Q: What are the target and the starting binder?

A: The target, a gamma-glutamylcyclotransferase family protein from Verrucomicrobiaceae: MKSPQQVLVFVYGTLKRGLENGHYLTGQKFLGEARTQPLYRMASFGGYPGMYPVSESESENGLAIHGEVWSIDETTRARLDLLEDLAVGLYTFDPVKLAPPFDTVEVHAYFYAWPIQNRPDAGDHWPPA

The starting binder, a 79-residue minibinder: MMSESELERERRNAKIRKIILKEMAVALKAYKRLKRALEEAGILSDPEGRRLFEAFEEVFFGIFSILYDIFYALGAKRA

The two are predicted to dock like this:
Amino acid sequence: MKSPQQVLVFVYGTLKRGLENGHYLTGQKFLGEARTQPLYRMASFGGYPGMYPVSESESENGLAIHGEVWSIDETTRARLDLLEDLAVGLYTFDPVKLAPPFDTVEVHAYFYAWPIQNRPDAGDHWPPA
Amino acid sequence: MMSESELERERRNAKIRKIILKEMAVALKAYKRLKRALEEAGILSDPEGRRLFEAFEEVFFGIFSILYDIFYALGAKRA
Repeated sequence: MKSPQQVLVFVYGTLKRGLENGHYLTGQKFLGEARTQPLYRMASFGGYPGMYPVSESESENGLAIHGEVWSIDETTRARLDLLEDLAVGLYTFDPVKLAPPFDTVEVHAYFYAWPIQNRPDAGDHWPPA
Repeated sequence: MMSESELERERRNAKIRKIILKEMAVALKAYKRLKRALEEAGILSDPEGRRLFEAFEEVFFGIFSILYDIFYALGAKRA
């Protein structure tokens, strides 16, 4: 029997330990707290955030987003894809650039891909202060 | 534990959230086709054409922001 495929995911919102969706990661391996390179921002959608990369014209406005890195199996990945509505492209699952020590491995994140105009900025950590 | 009326309300809200999500996805696809057509016609290279389209985009994406708040009020959960 082949071992399940594992993928590293950076979570920055409600999936973090102790938050309301942390139960989705039950039984998965927590690898550590992490921060992104200062290439991203987060928008707020009320009770959850959406992280997105800053454009080249806004590169000086990028933030290092705080979060956690987990190793997850294929079953968990499928459940997260449904939660994030990947089928309609609300979020996408793509590589994220992290600061050390996670800068030497490939890690993915759920990026918000729909319009963010008029959404409040969520700062560099969820939940906001 | 939800009462029977609370369960019925959540079932209704989940149905409405699905409708909203589907229609927003359709609207976004229509927007992308419109923008592409205007680009191909050269309208977005003209200063007045670009100004008018940006005014349209402000309204269009503002509707998305309102719909996100409605979606959340109906109990949406995300990462």

Q: Where do they meet?

A: Both binder helices gather around target W114 and P115, and the second also reaches target F45, G46, G47, Y112 and R119. The binder's tail lies among target T14, N21, Y48, D85 and Y91. All structures and binding changes here come from computation, not measurement. Each step is compared with the parent sequence, the best design so far.

Q: The first step is A25Q, F64D and S65P. Binder A25 touches target V88 and W114, F64 touches W114 and P115, and S65 hydrogen-bonds to R119. What's this likely to do to binding?

A: Likely diminish it greatly, and no reliable pose emerges. Polar groups on a hydrophobic patch and a proline inside a helix are all plausible causes.

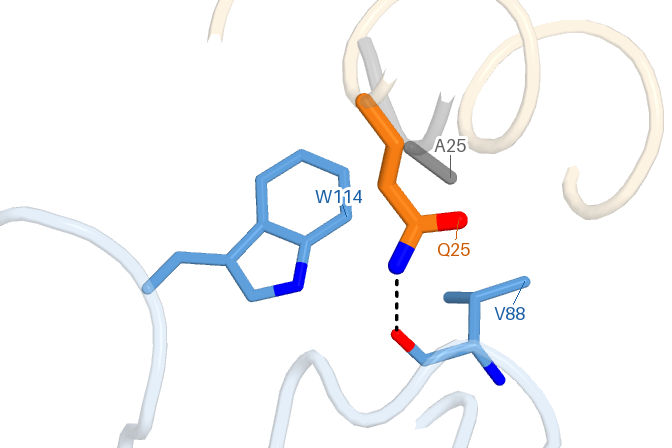
A25Q beside target V88 and W114, with the old side chain gray, the new one orange and target residues blue. These views use one predicted model apiece and draw its polar contacts as dashes; only those that persist from model to model count as bonds in the text.

Q: Next are Y68F and A76E. Y68 lies against target F45, Y112, W114, P115 and R119, hydrogen-bonding to Y112 and the P115 backbone; A76 grazes Y48. Is predicted binding up, down or flat?

A: Down. F68 touches target F45, L90 and Y112 but has no hydroxyl for those bonds, while E76 rests on Y48. The missing hydroxyl may be the cost, though it isn't isolated.

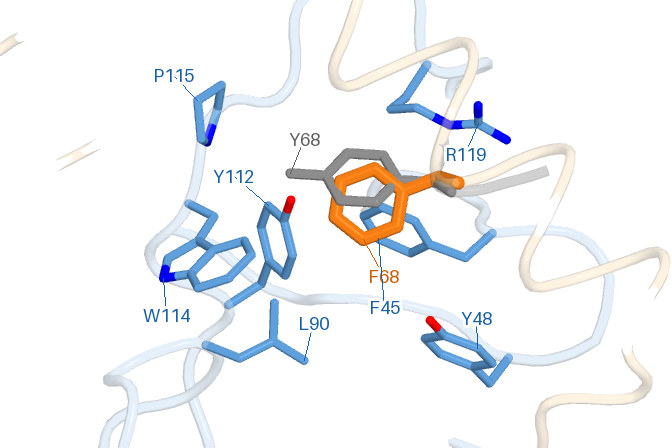
Y68F among target F45, Y112, W114, P115 and R119.

Q: M24 touches target W114, and terminal A79 contacts T14, L15 and E84. Do M24E and A79D strengthen predicted binding?

A: No, it gets far weaker, with no dependable placement. A carboxylate probably suits neither the face of target W114 nor the neighborhood of acidic E84.

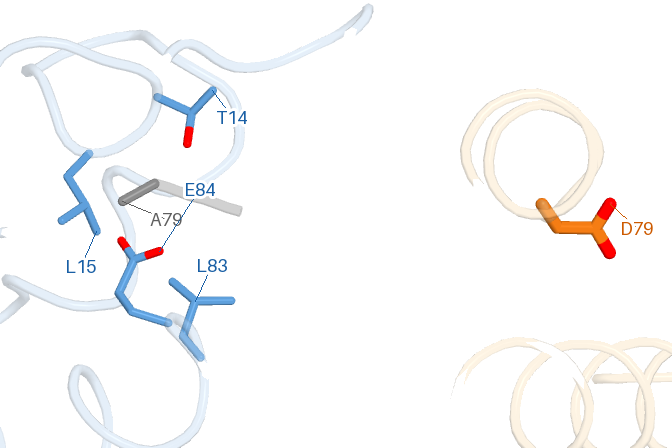
A79D laid onto the parent's pose, near target T14, L15, L83 and E84.

Q: G62 only brushes target Q117 and N118, and A76 brushes Y48. Would the binder be expected to bind better or worse after G62S and A76V?

A: Neither, it should be similar. S62 hydrogen-bonds to target N118 and V76 stays peripheral. Contacts with target V88, Q117 and W114 slip elsewhere, perhaps offsetting the new bond.

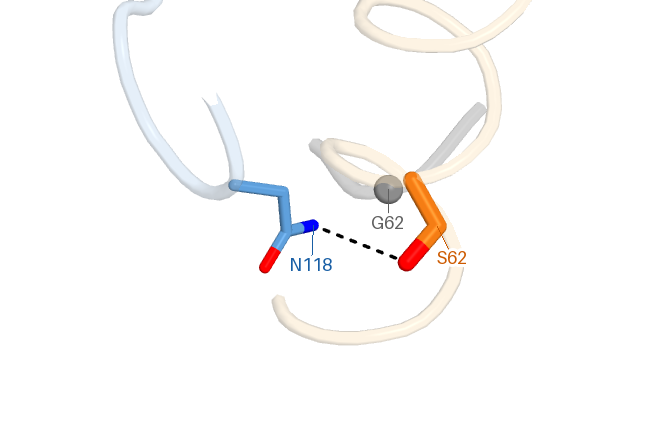
G62S beside target N118.

Q: Now G62E and R78Y. G62 skims target Q117 and N118. R78 salt-bridges to D85, touches Y48, L90 and Y91, and hydrogen-bonds to T14, N21 and L83. Assess whether the pair damages binding.

A: It doesn't; predicted binding improves, and this becomes the parent sequence. Y78 nestles among target Y48, L83, E84, D85, L90 and Y91, hydrogen-bonding to D85 and still to T14. Binder K77 takes over the backbone bond to N21. E62 hardly reaches N118, so the ring's fit in a partly aromatic pocket seems the likelier cause, though both changes come together.

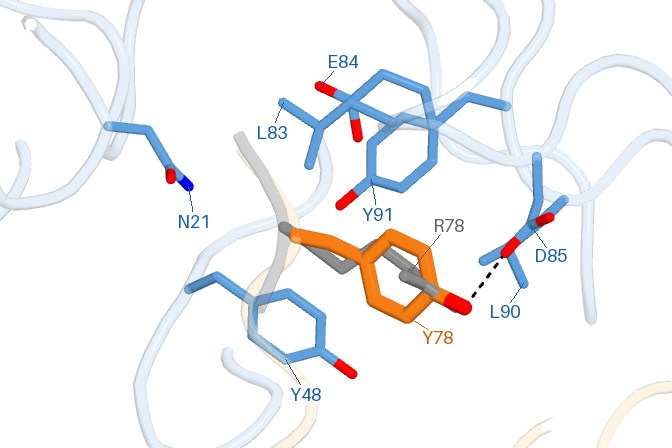
R78Y among target Y48, L83, D85, L90 and Y91.

Q: I only have budget for variants predicted to improve binding. Do L52I and Y72E qualify? L52 has no lasting target contact, and Y72 covers target G46 and G47.

A: They don't; predicted binding is flat. I52 stays off the interface. E72 touches target G46 and hydrogen-bonds to the G47 backbone, which may compensate for the lost ring.

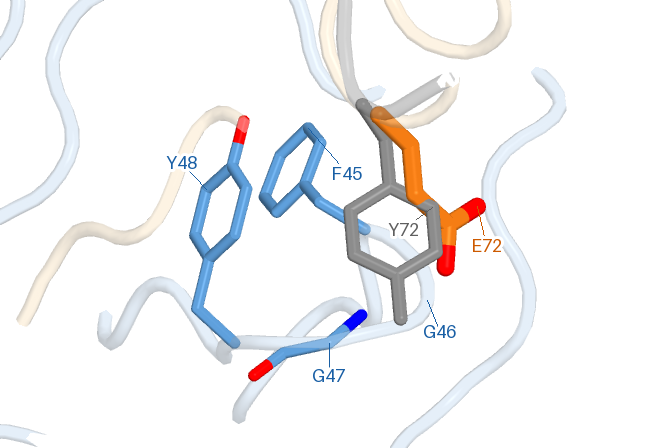
Y72E beside target F45, G46, G47 and Y48.

Q: F61 rests on target P115 and Q117, S65 bonds to R119, and A76 grazes Y48. What are F61E, S65K and A76S likely to do to binding?

A: Likely reduce it sharply; the complex has no trustworthy pose. Removing the ring from target P115 and putting a positive charge beside R119 could each hurt.

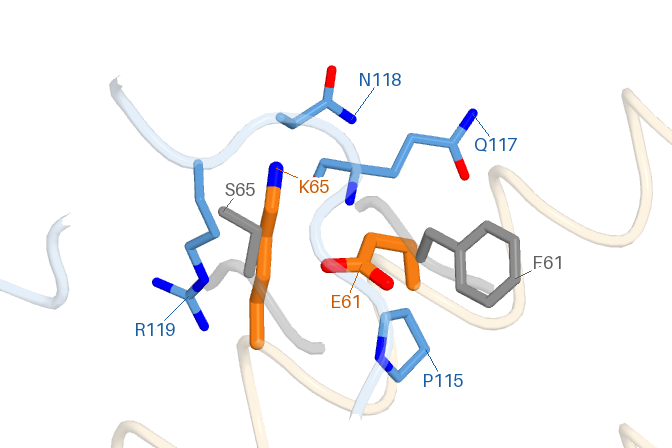
F61E and S65K near target P115, Q117, N118 and R119.

Q: M24 sits on target W114, and A79 touches L15 while its backbone bonds to T14 and E84. Up, down or flat: what is predicted for M24F with A79P?

A: Down. F24 still meets target W114. P79 touches L15, L83 and E84 but loses the hydrogen bonds. Proline has no backbone NH to donate, which may explain the decline.

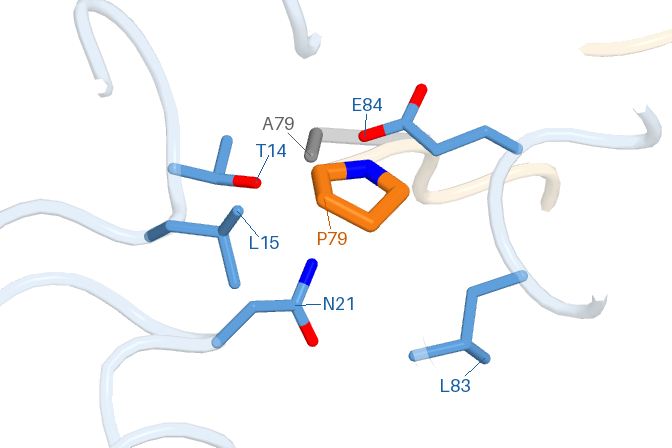
A79P near target T14, L15, N21, L83 and E84.

Q: A25 touches target V88 and W114, F61 touches P115 and Q117, and F64 touches W114 and P115. Do A25V, F61Y and F64K strengthen binding in the model?

A: No, predicted binding gets much weaker, and the pose is uncertain. Lysine on the hydrophobic patch is a suspect, as is crowding at binder position 25, but they can't be separated.

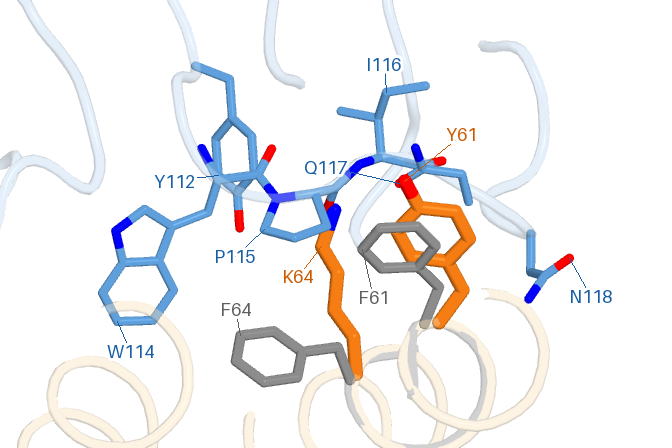
F61Y and F64K laid onto the parent's pose, near target W114, P115 and Q117.

Q: Y68 spans target F45, Y112, W114, P115 and R119, D69 salt-bridges to R119, and Y78 fills the pocket by D85. Is binding predicted to be better or worse after Y68K, D69G and Y78L?

A: Far worse, apparently, with no convincing pose. Both tyrosines and the salt-bridging acid go at once, and glycine may also loosen the helix.

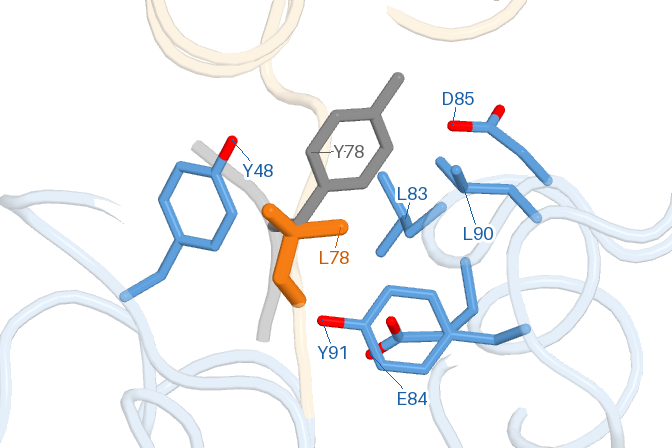
Y78L among target Y48, D85, L90 and Y91.

Q: L28 touches target W114 and P115, S65 bonds to R119, and Y78 bonds to D85 in its pocket. Assess whether L28I, S65R and Y78L damage binding.

A: They do; predicted binding suffers badly, and no pose is reliable. Arginine may repel target R119, and a leucine side chain cannot hydrogen-bond to D85. Neither is tested alone.

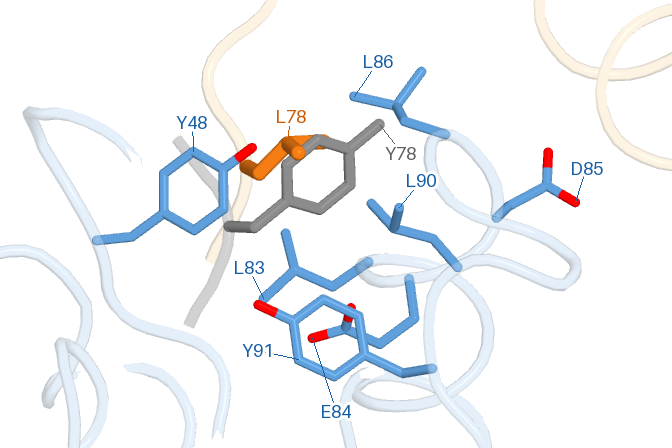
Y78L near target Y48, L83, D85, L86 and Y91.

Q: A30 and L38 make no steady target contact, and K77's backbone bonds to target N21. With a budget only for predicted gains, do A30E, L38M and K77R qualify?

A: They qualify; predicted binding goes up, making this the parent sequence. E30 and M38 stay off the interface, and R77 keeps the same bond. Binder Y68 regains its bond to target Y112 but leaves W114, while A79 shifts toward target Y12 and G13. Similar shifts accompany the earlier flat result with L52I and Y72E, so the contacts don't explain the gain.

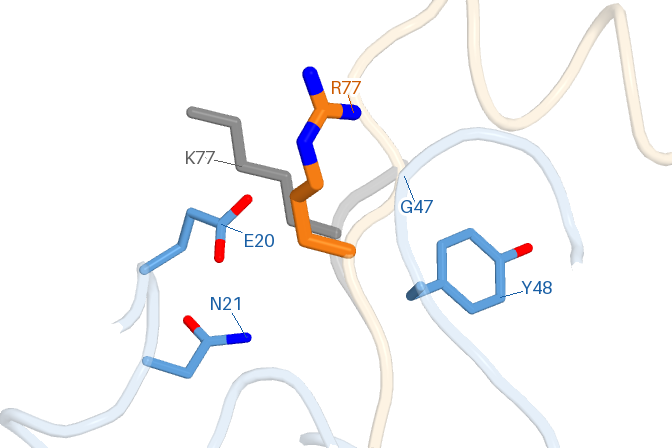
K77R near target E20, N21, G47 and Y48.

Q: K18 has no regular target partner, and Y72 lies on target G46 and G47. What are K18R and Y72E likely to do to binding?

A: Likely diminish it a lot. R18 stays away from the target, and E72 turns to target Y48. Binder Y68 loses its bonds to Y112 and P115, and R77 its bond to N21. That wider rearrangement may be the cost, since Y72E is tolerated in the earlier parent.

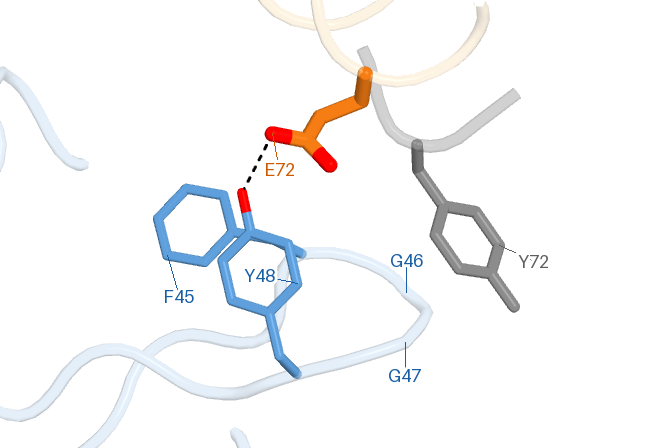
Y72E near target F45, G46, G47 and Y48.

Q: L52I and Y72E return on the current parent, where L52 is off the interface and Y72 covers target G46 and G47. Is the prediction for binding up, down or flat?

A: Far down. E72 hydrogen-bonds to target Y48 and salt-bridges to R119, but binder E62, Y68 and R77 lose bonds to N118, P115 and N21, respectively. The same pair is neutral earlier, so its effect appears to depend on the surrounding sequence.

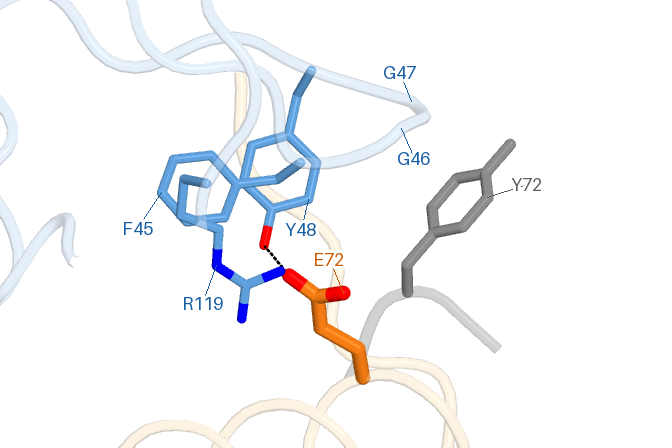
Y72E with target G46, G47, Y48 and R119.

Q: M24, L28 and F64 all touch target W114, and the latter two also touch P115. Do M24Q, L28F and F64W strengthen predicted binding?

A: No, it gets weaker. The replacements keep the same partners, though binder E62 loses its bond to target N118. Bulkier rings or the more polar glutamine may fit less well, but the contacts don't settle it.

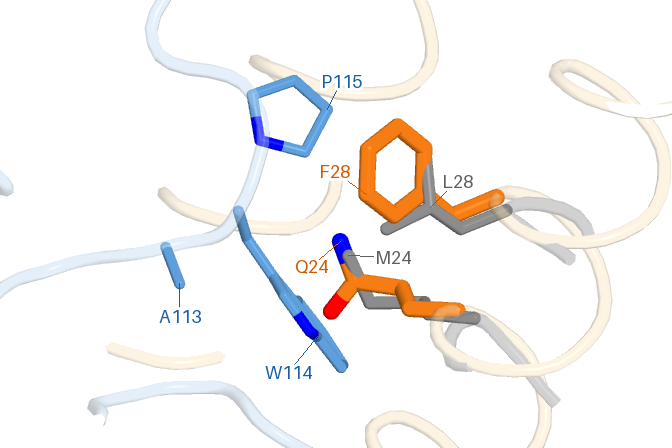
L28F and M24Q near target A113, W114 and P115.

Q: L21 sits against target D85, V88 and W114, and Y72 against G46 and G47. Should the binder bind better or worse after L21I and Y72E?

A: Much worse, by prediction, with no settled pose. Y72E accompanies the other large drops on this parent too, so it is a suspect, and L21I's own effect is unknown.

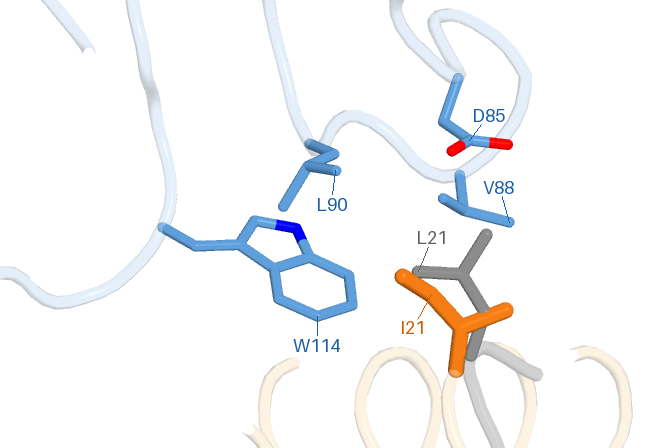
L21I near target D85, V88, L90 and W114.

Q: L21 touches target D85, V88 and W114, F61 touches P115 and Q117, and E62 now hydrogen-bonds to N118. Assess whether L21F, F61L and E62H damage binding.

A: They do; modelled binding suffers heavily. F21 adds target L90 and L61 keeps the same partners, but H62 scarcely reaches N118. The binder's tail also loses contacts with target N21, L15 and P49. Perhaps the altered helix contacts shift the tail from its seat.

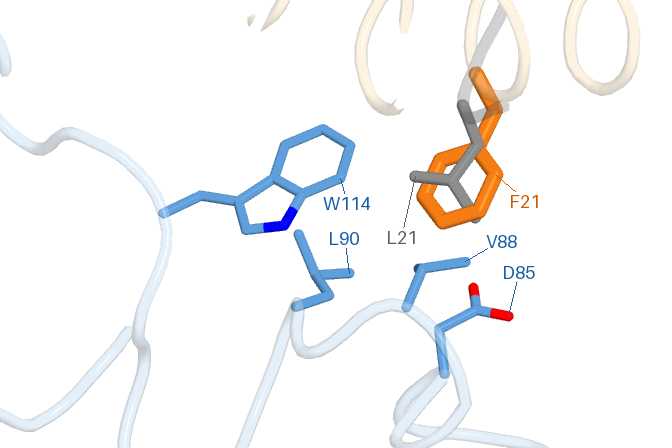
L21F near target D85, V88, L90 and W114.

Q: Which design comes out best?

A: The one carrying A30E, L38M, G62E, K77R and R78Y, predicted to bind far better than the start, with a confidently modelled interface: MMSESELERERRNAKIRKIILKEMAVALKEYKRLKRAMEEAGILSDPEGRRLFEAFEEVFFEIFSILYDIFYALGARYA

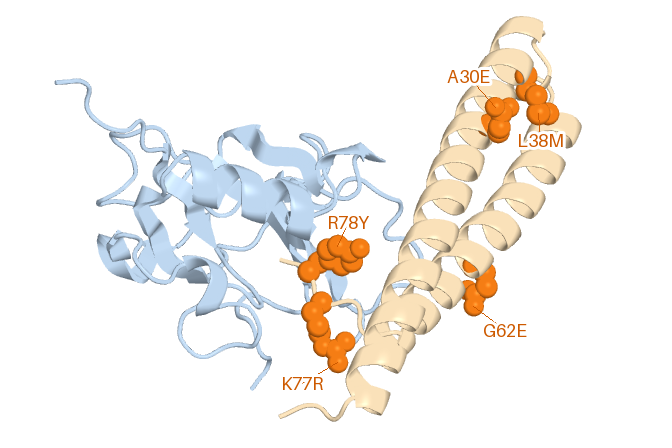
The final complex, target pale blue and binder pale orange, with side chains that differ from the start as orange spheres.

Q: What does this target want from a binder?

A: The predictions favor hydrophobic cover around target V88, W114 and P115, supplied by binder L21, M24, small A25, L28, F61 and F64. Beside that, binder E62 hydrogen-bonds to target N118, while small, polar S65 and acidic D69 meet R119.

They also favor binder tyrosines: Y68 bonding to target Y112 and P115, Y72 covering G46 and G47, and Y78 filling the pocket by D85. The tail's backbone should remain free to hydrogen-bond, through R77 to target N21 and through A79 to the G13 to L15 loop.

Variants fare poorly in the model with charges or extra bulk on the hydrophobic patch, lysine, arginine or proline at binder 65, aspartate or proline at 79, or, in the final background, glutamate at 72. All these changes come in combinations, so each warning is an inference.